# Mutating a minibinder against an AbiEi antitoxin C-terminal domain-containing protein

A leucine on a strand of the target sits amid the binding site, with other nonpolar side chains beside it and arginines, glutamines and an aspartate nearby. The target was an AbiEi antitoxin C-terminal domain-containing protein from Aeromicrobium, possibly a single domain of it, and the binder was a 79-residue minibinder. All structures and binding outcomes here were computed, and none was backed by experiment.

Target sequence: MTRVPLDMTQAPLRTVRPKDLAEIYANPRAEIARMVEQGAVTRLAYGYFIVTPDDQGDGWKPTIETAAAGIAAAIFGQRNMVLMGVTAARVHLAIPRAIGVAVIAAPRQHRPVKLEDGGKVRFVARDVDGLDARLETLETGQALVTTPEQTLLDLAKRPDLGDLATEAHAAVRNLAGRADWEKLTRLAHRQRARAALEQIEALR

Starting binder: FDVDAEDRAKTRSFGLYDFDSVLARARSGSAEALEFLERMYEGLRRNNPEFRRSLWLRALFEFGIREGRRARRRAARRR

Folding the sequences together gives this model.
Amino acid sequence: MTRVPLDMTQAPLRTVRPKDLAEIYANPRAEIARMVEQGAVTRLAYGYFIVTPDDQGDGWKPTIETAAAGIAAAIFGQRNMVLMGVTAARVHLAIPRAIGVAVIAAPRQHRPVKLEDGGKVRFVARDVDGLDARLETLETGQALVTTPEQTLLDLAKRPDLGDLATEAHAAVRNLAGRADWEKLTRLAHRQRARAALEQIEALR
Amino acid sequence: FDVDAEDRAKTRSFGLYDFDSVLARARSGSAEALEFLERMYEGLRRNNPEFRRSLWLRALFEFGIREGRRARRRAARRR
């Protein structure tokens, strides 16, 4: 017997809100609560739930980037959100330890979402289609993540955005060592981010 | 990795009626499917403004190409 319905396993990044199940359940919250007790579903935040991966137990703790990507996909759709800033830096392995803030580029403002474990997800309204980003594999599927070059510019311009300025500066140094500098220069020119580029160059 | 109905509709508007199949074959290591994705991506990127405006569609093709190249490298190492 399948422990969760296909509607949940086929949801973008396996993440749902109770209202996303209204067509199959009269009381989605009660059904989700049962699945959480069974260890088949993990609560990310108030009103956001993710299917626990088949190779994990009921003690699974998703990474903050997995949690943030799932929440953003449930709100905006998988194609309309991009992991950025310190979150993208974590995906690129430029911040080696867990962090308590995730930053998501989205097409419109949304208030921060407080995570079950005490962290939070912040949203930045921007032109998503204009970002330099690619699909990266997370624990629960693929999400758009800013490239190392776009991440560099974003971190240099707003190192405080994820409440982790020291980590942001360290990540800039790490990413600068492996960036495509011609691409970075073209992005900086197109985005009118010359000051950010000069700051990145000074840190090499 | 899921190709949804919106993705299928958009790729059909570009003249690609079996994108799901091509993507799956490339990810399984087909050199022919990979070459097709590469040529289609290059042509769309060069000649189709709607494609260029969509981060998601560009990222989808780029991911398929990257996965296909990875699958080809894995097959080569087994021999």

That leucine, target L135, was covered by binder F1 from the N-terminal loop and W56, A59 and F63 from helix 5. Binder R66 hydrogen-bonded to its backbone, while binder L55 nestled among target V128, D129, A133 and L144. Binder D4, E6 and D7 formed salt bridges with target R79. All mutations below were in the binder.

## F1->L + T11->I

For this mutant, the interface was predicted to bind better than the starting one. The smaller L1 stayed against target L135 but left Q142, and position 11 in helix 1 had no lasting contact either way. Binder D2 gained a backbone hydrogen bond to target Q78, while binder E6 lost its hold on target R79. Neither mutation could be credited alone, and both were carried forward.

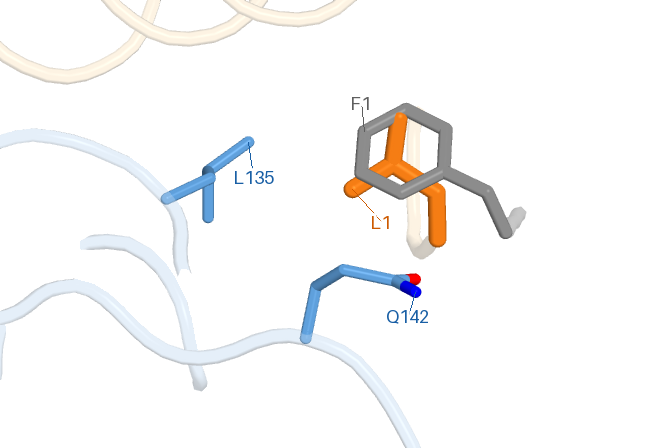
F1->L beside target L135 and Q142, with the old side chain in gray, the new one in orange and target residues in blue. Throughout, dashed lines are the polar contacts of just the one model drawn; a bond that most other predictions lack is treated as absent in the text.

## D2->F + W56->E

This mutant was expected to bind far less tightly than the best design so far. It could not be placed reliably on the target. Binder W56 had lain against target Q78, R79, L135 and L144, and binder D2 had hydrogen-bonded to Q78. Putting a carboxylate where a broad ring had covered leucines was probably costly, though D2->F may have contributed.

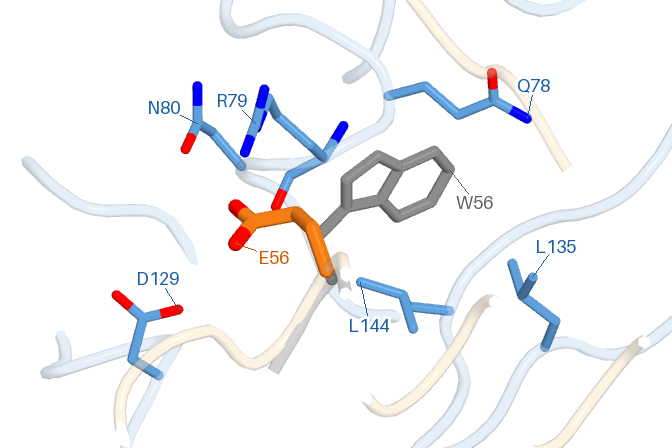
W56->E laid onto the earlier pose, near target Q78, R79, L135 and L144.

## D2->N + R53->W + L55->H

These mutations were predicted to be strongly affinity-reducing, and the binding position became uncertain. Binder R53 in helix 4 had only grazed target D129, and binder D2 had bonded to target Q78, whereas L55 had filled a largely nonpolar patch. A polar histidine plausibly suited that patch poorly, but it was not tested alone.

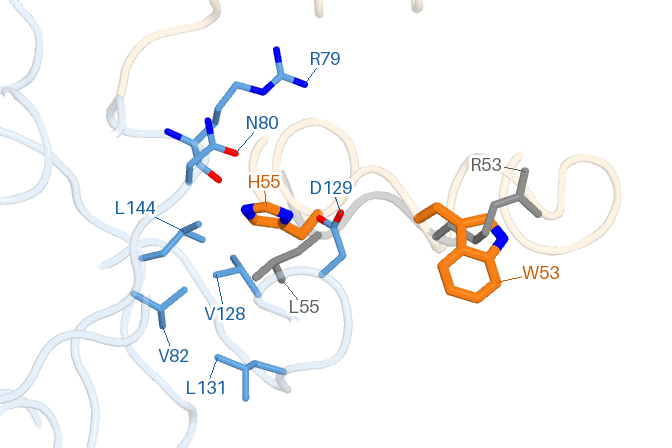
L55->H + R53->W laid onto the earlier pose, near target V128, D129, L131 and L144.

## A59->V + F63->E

Introduced into the binder, this pair severely compromised the predicted affinity. V59 reached target L144 as well as L135, but E63 lost target Q142 and left a charged side chain against L135. Binder L55 came away from target L144, and binder D2 and W56 from target Q78. A new hydrogen bond from binder R58 to the target L131 backbone apparently did not make up for these losses.

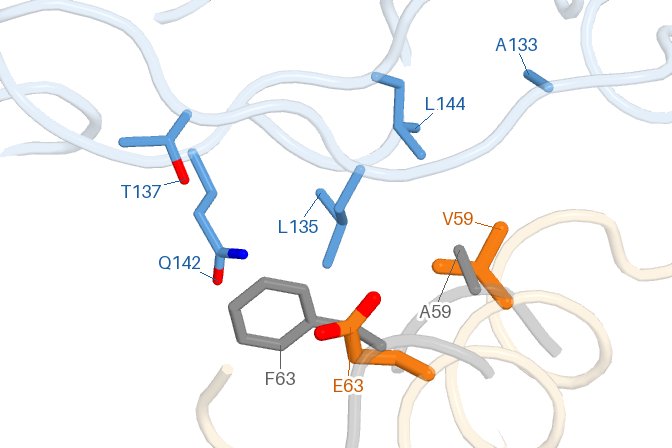
A59->V + F63->E with target L135, Q142 and L144.

## L55->E + E62->R

Following these mutations, the binder was predicted to bind much less tightly, and no dependable complex emerged. Binder E62 had only brushed target A133, so the likelier cause was at position 55. A glutamate there would have faced nonpolar target V128 and L144 and the like charge of D129.

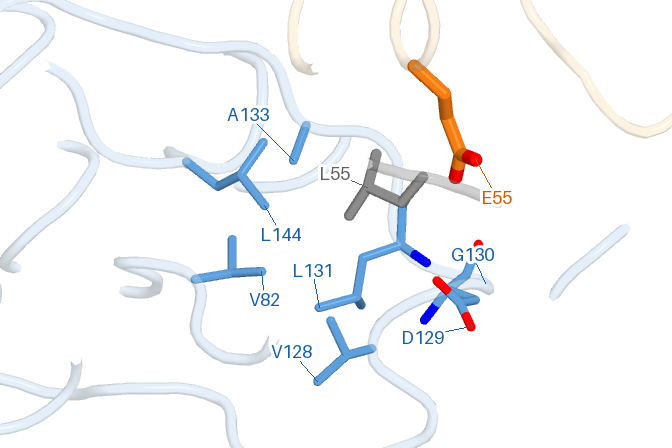
L55->E superimposed on the earlier pose, among target V128, D129, A133 and L144.

## D2->E + D4->E + L55->Y

For this mutant, the modelled interface bound far worse, with no trustworthy geometry. Binder D2 had bonded to target Q78 and binder D4 by then only skimmed target R79, and both mutations preserved the charge. Tyrosine was the more drastic change and may have been too bulky for the space L55 had occupied.

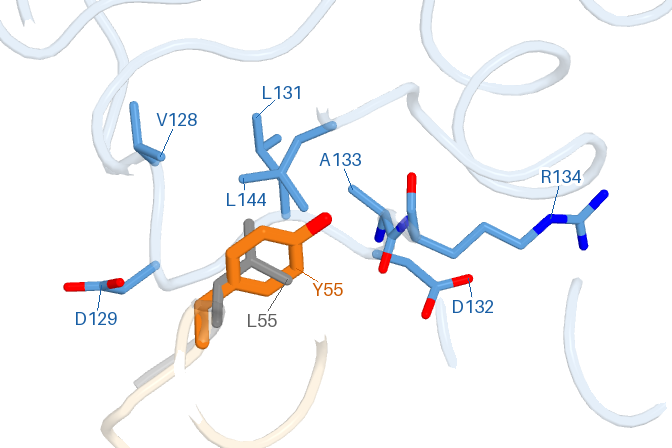
L55->Y laid onto the earlier pose, among target V128, D129, A133 and L144.

## L1->M + R66->K

This mutant was expected to bind much more weakly than the best design so far. Its placement was unreliable, although both mutations were conservative. Binder L1 had rested on target L135, and binder R66 had hydrogen-bonded to that residue's backbone despite the nearby positive charge of target R134. Lysine keeps the charge but lacks arginine's reach and spread of donors, which may have mattered.

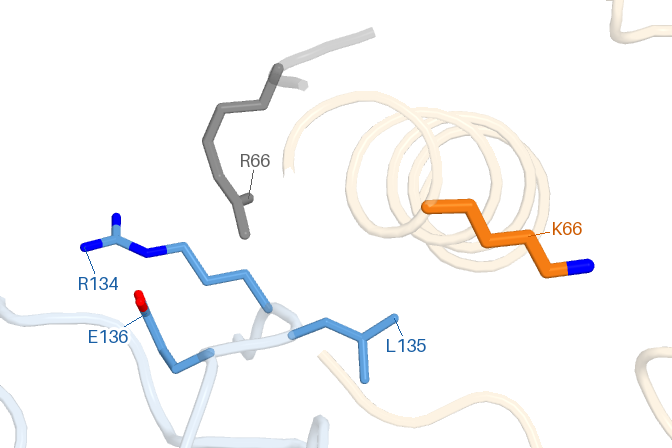
R66->K superimposed on the earlier pose, beside target R134, L135 and E136.

## L55->F + W56->Q

The prediction marked this pair as sharply affinity-reducing, and it gave no convincing bound arrangement. Binder L55 and W56 had together covered target L144 and its surroundings. Phenylalanine may have crowded position 55 while glutamine removed much of the nonpolar surface at 56, but their effects could not be separated.

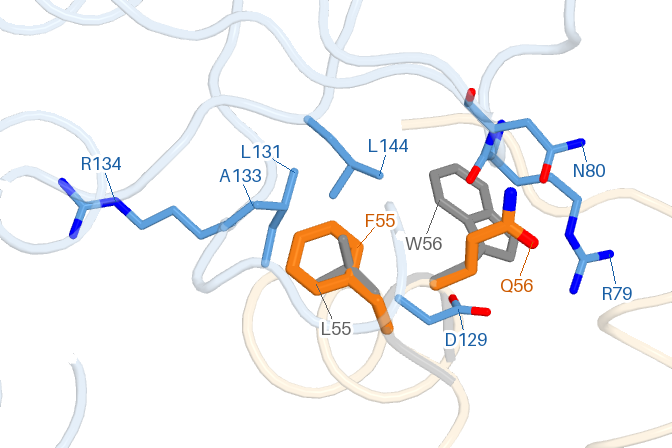
L55->F + W56->Q laid onto the earlier pose, near target R79, D129, A133 and L144.

## L1->Y + L55->K

These mutations gave a computed affinity that was badly compromised. K55 touched target D129 and hydrogen-bonded to the L131 backbone, but abandoned V128, A133 and L144. Y1 lay on target Q142 instead of L135, binder L60 settled onto L135, and binder D2 lost its bond to target Q78. The result suggested that a polar contact was a poor exchange for leucine's packing.

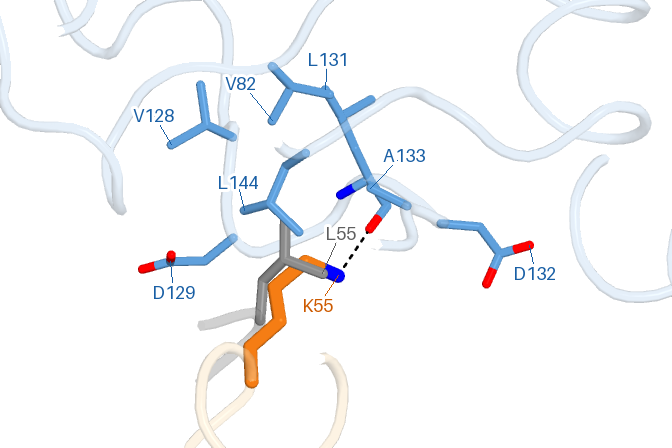
L55->K with target V128, D129, L131, A133 and L144.

## D4->A + E35->R + F36->E

Following these mutations, the binder was predicted to bind more tightly. A4, like the aspartate before it, scarcely reached target R79, and positions 35 and 36 in helix 3 made no stable contact. Binder E6 regained its salt bridge with R79, while binder D2 lost its bond to target Q78. The restored bridge may have helped, but the contacts did not show which mutation was responsible. All three were kept.

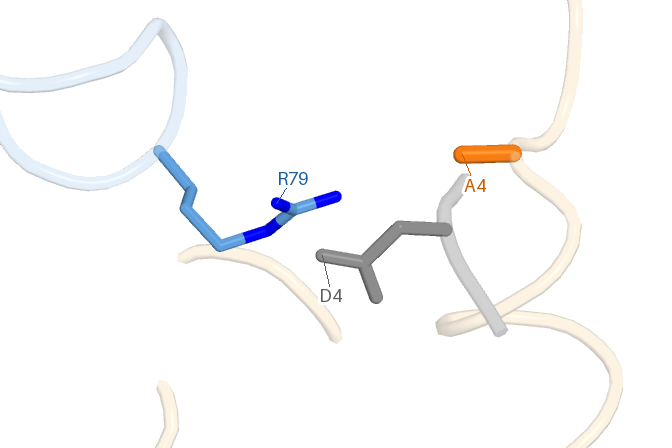
D4->A beside target R79.

## D7->L + W56->Y

For this mutant, predicted binding was far worse, and the complex was poorly defined. Leucine could not keep the salt bridge that binder D7 had made with target R79. Tyrosine also offered a smaller, more polar ring for the span from target Q78 and R79 to L135 and L144. Either loss could have explained the result.

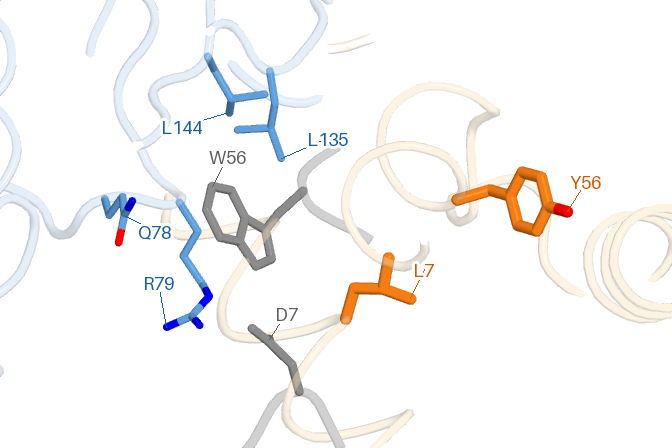
W56->Y + D7->L laid onto the earlier pose, with target Q78, R79, L135 and L144.

## L1->H + A59->Y + F63->G

This mutant was expected to bind far less tightly than the best design so far, and its orientation was left in doubt. Binder L1 had by then shifted onto target Q142, binder A59 lay on target L135, and binder F63 touched both. Tyrosine probably overfilled a close-fitting position, while glycine removed a ring and tends to destabilize helices.

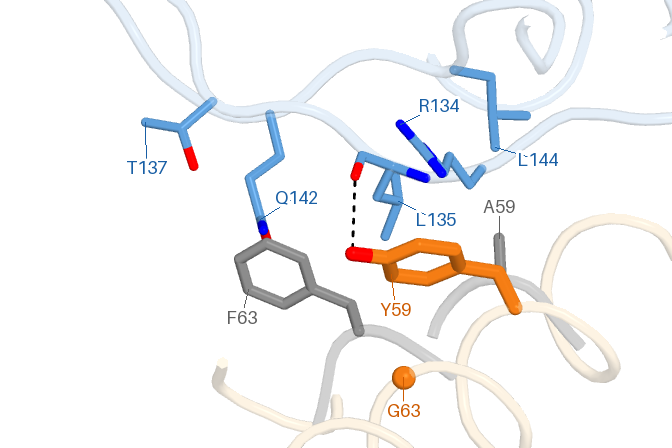
A59->Y + F63->G with target R134, L135, Q142 and L144.

## R58->Y + L60->V + F63->E

These mutations were computed to be heavily affinity-reducing, with no credible docked structure. Binder R58 had only grazed target D129 and L131, as binder L60 had target L135. F63 had been more firmly engaged, on target L135 and Q142. A large predicted loss had accompanied F63->E before, suggesting that an acid fitted poorly there, though it came with other mutations both times.

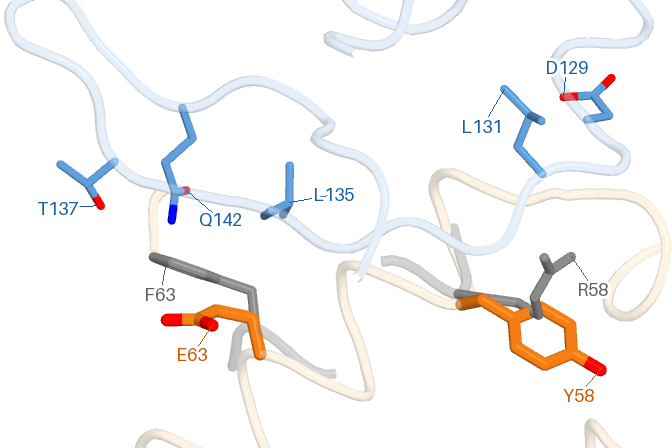
F63->E + R58->Y with target D129, L131, L135 and Q142.

## E6->W + R53->S + L60->I

Introduced together, these mutations lowered the predicted affinity. W6 still leaned on target R79 but could not form the glutamate's salt bridge. S53 and I60 kept the same faint contacts with target D129 and L135, respectively, so the lost charge pair was the most apparent explanation.

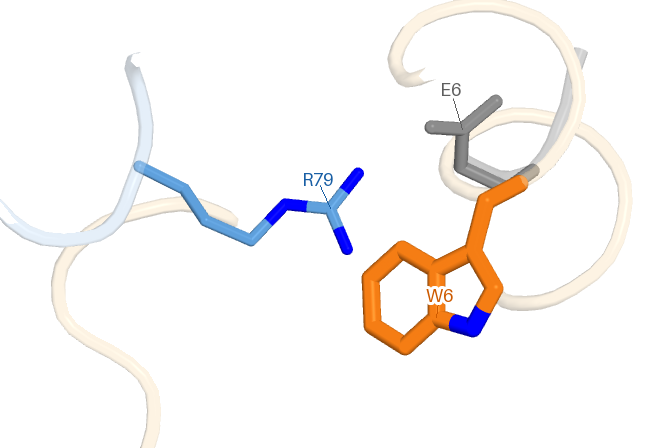
E6->W beside target R79.

## L1->V + L60->A + R66->N

After these mutations, the binder was expected to hold the target much less tightly. V1 stayed on target Q142, and A60 remained at the fringe of target L135. The short N66 lost the hydrogen bond to the L135 backbone, and binder A59 also slipped off L135. Removing a like charge near target R134 seemingly did not compensate.

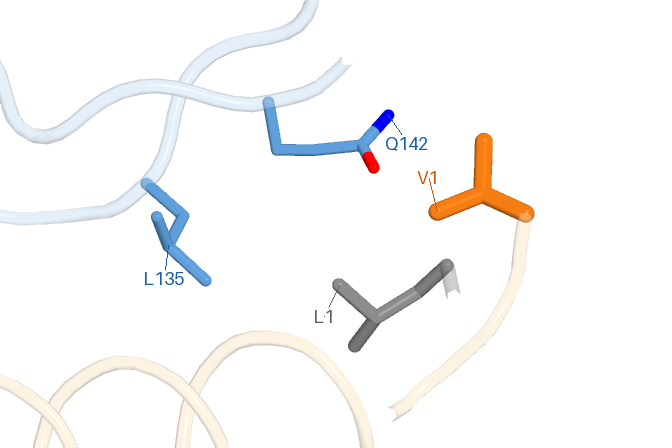
L1->V with target L135 and Q142.

## R53->K + G64->L

For this mutant, the interface was predicted to bind better. K53 only brushed target D129, as arginine had, and L64 made no persistent contact. Nearby, binder L60 closed onto target L135, and binder A59 moved from L135 to target R134. Replacing a glycine may have steadied helix 5, but the mutated residues' own contacts did not explain the gain. Both mutations were carried forward.

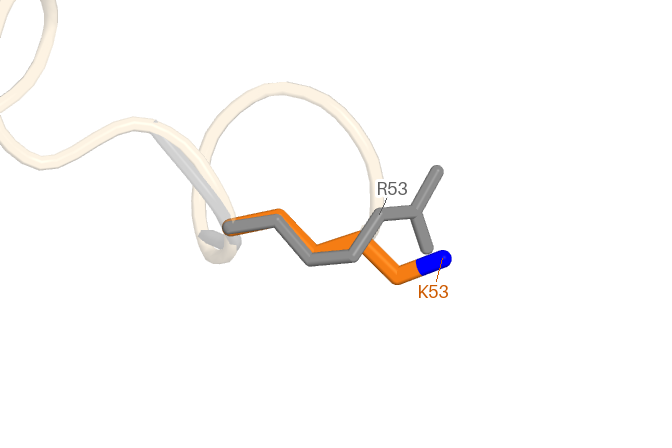
R53->K, with no target residue close enough to be drawn.

## F63->V + R66->Q

This mutant was expected to bind less tightly than the best design so far. V63 kept target L135 but no longer reached Q142. Q66 lost both the packing against target R134 and the hydrogen bond to the L135 backbone. Binder R58 gained a bond to the target D129 backbone, while binder L55 left target V128. The shorter side chains probably covered too little of the site.

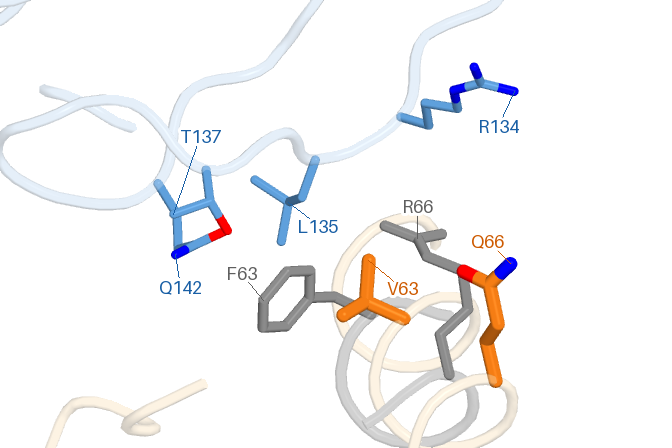
F63->V + R66->Q with target R134, L135, T137 and Q142.

## F1->L + D4->A + T11->I + E35->R + F36->E + R53->K + G64->L

The best design overall combined these mutations. It was predicted to bind far better than the start, and its interface was modelled with confidence.

Final binder: LDVAAEDRAKIRSFGLYDFDSVLARARSGSAEALRELERMYEGLRRNNPEFRKSLWLRALFEFLIREGRRARRRAARRR

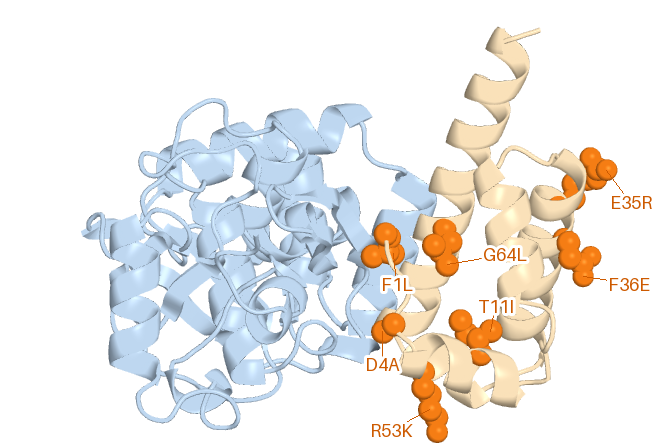
The whole final complex, with the target in pale blue, the binder in pale orange and side chains that differ from the start as orange spheres.

## What the target wanted from a binder

The predictions favored a helix presenting a nonpolar face to target L135 and L144. Binder position 55 suited a leucine, fitted against target V128, A133 and L144, and position 56 a tryptophan broad enough to reach target Q78 and R79. A small alanine at 59, leucine at 60 and phenylalanine at 63 completed the binder's face, with its L1 resting on target Q142. At the edges, the predictions favored a binder arginine at 66 to reach the L135 backbone, and acids at 6 and 7 to pair with target R79.

They disfavored charged, polar or aromatic replacements for binder L55, any tested replacement of W56 or F63, larger residues at 59, shorter ones at 66, and loss of the acid at 6 or 7. Because every mutant combined mutations, these preferences remained inferences. The predicted gains all came from mutants that kept this core intact and changed residues at the rim of the interface or away from it.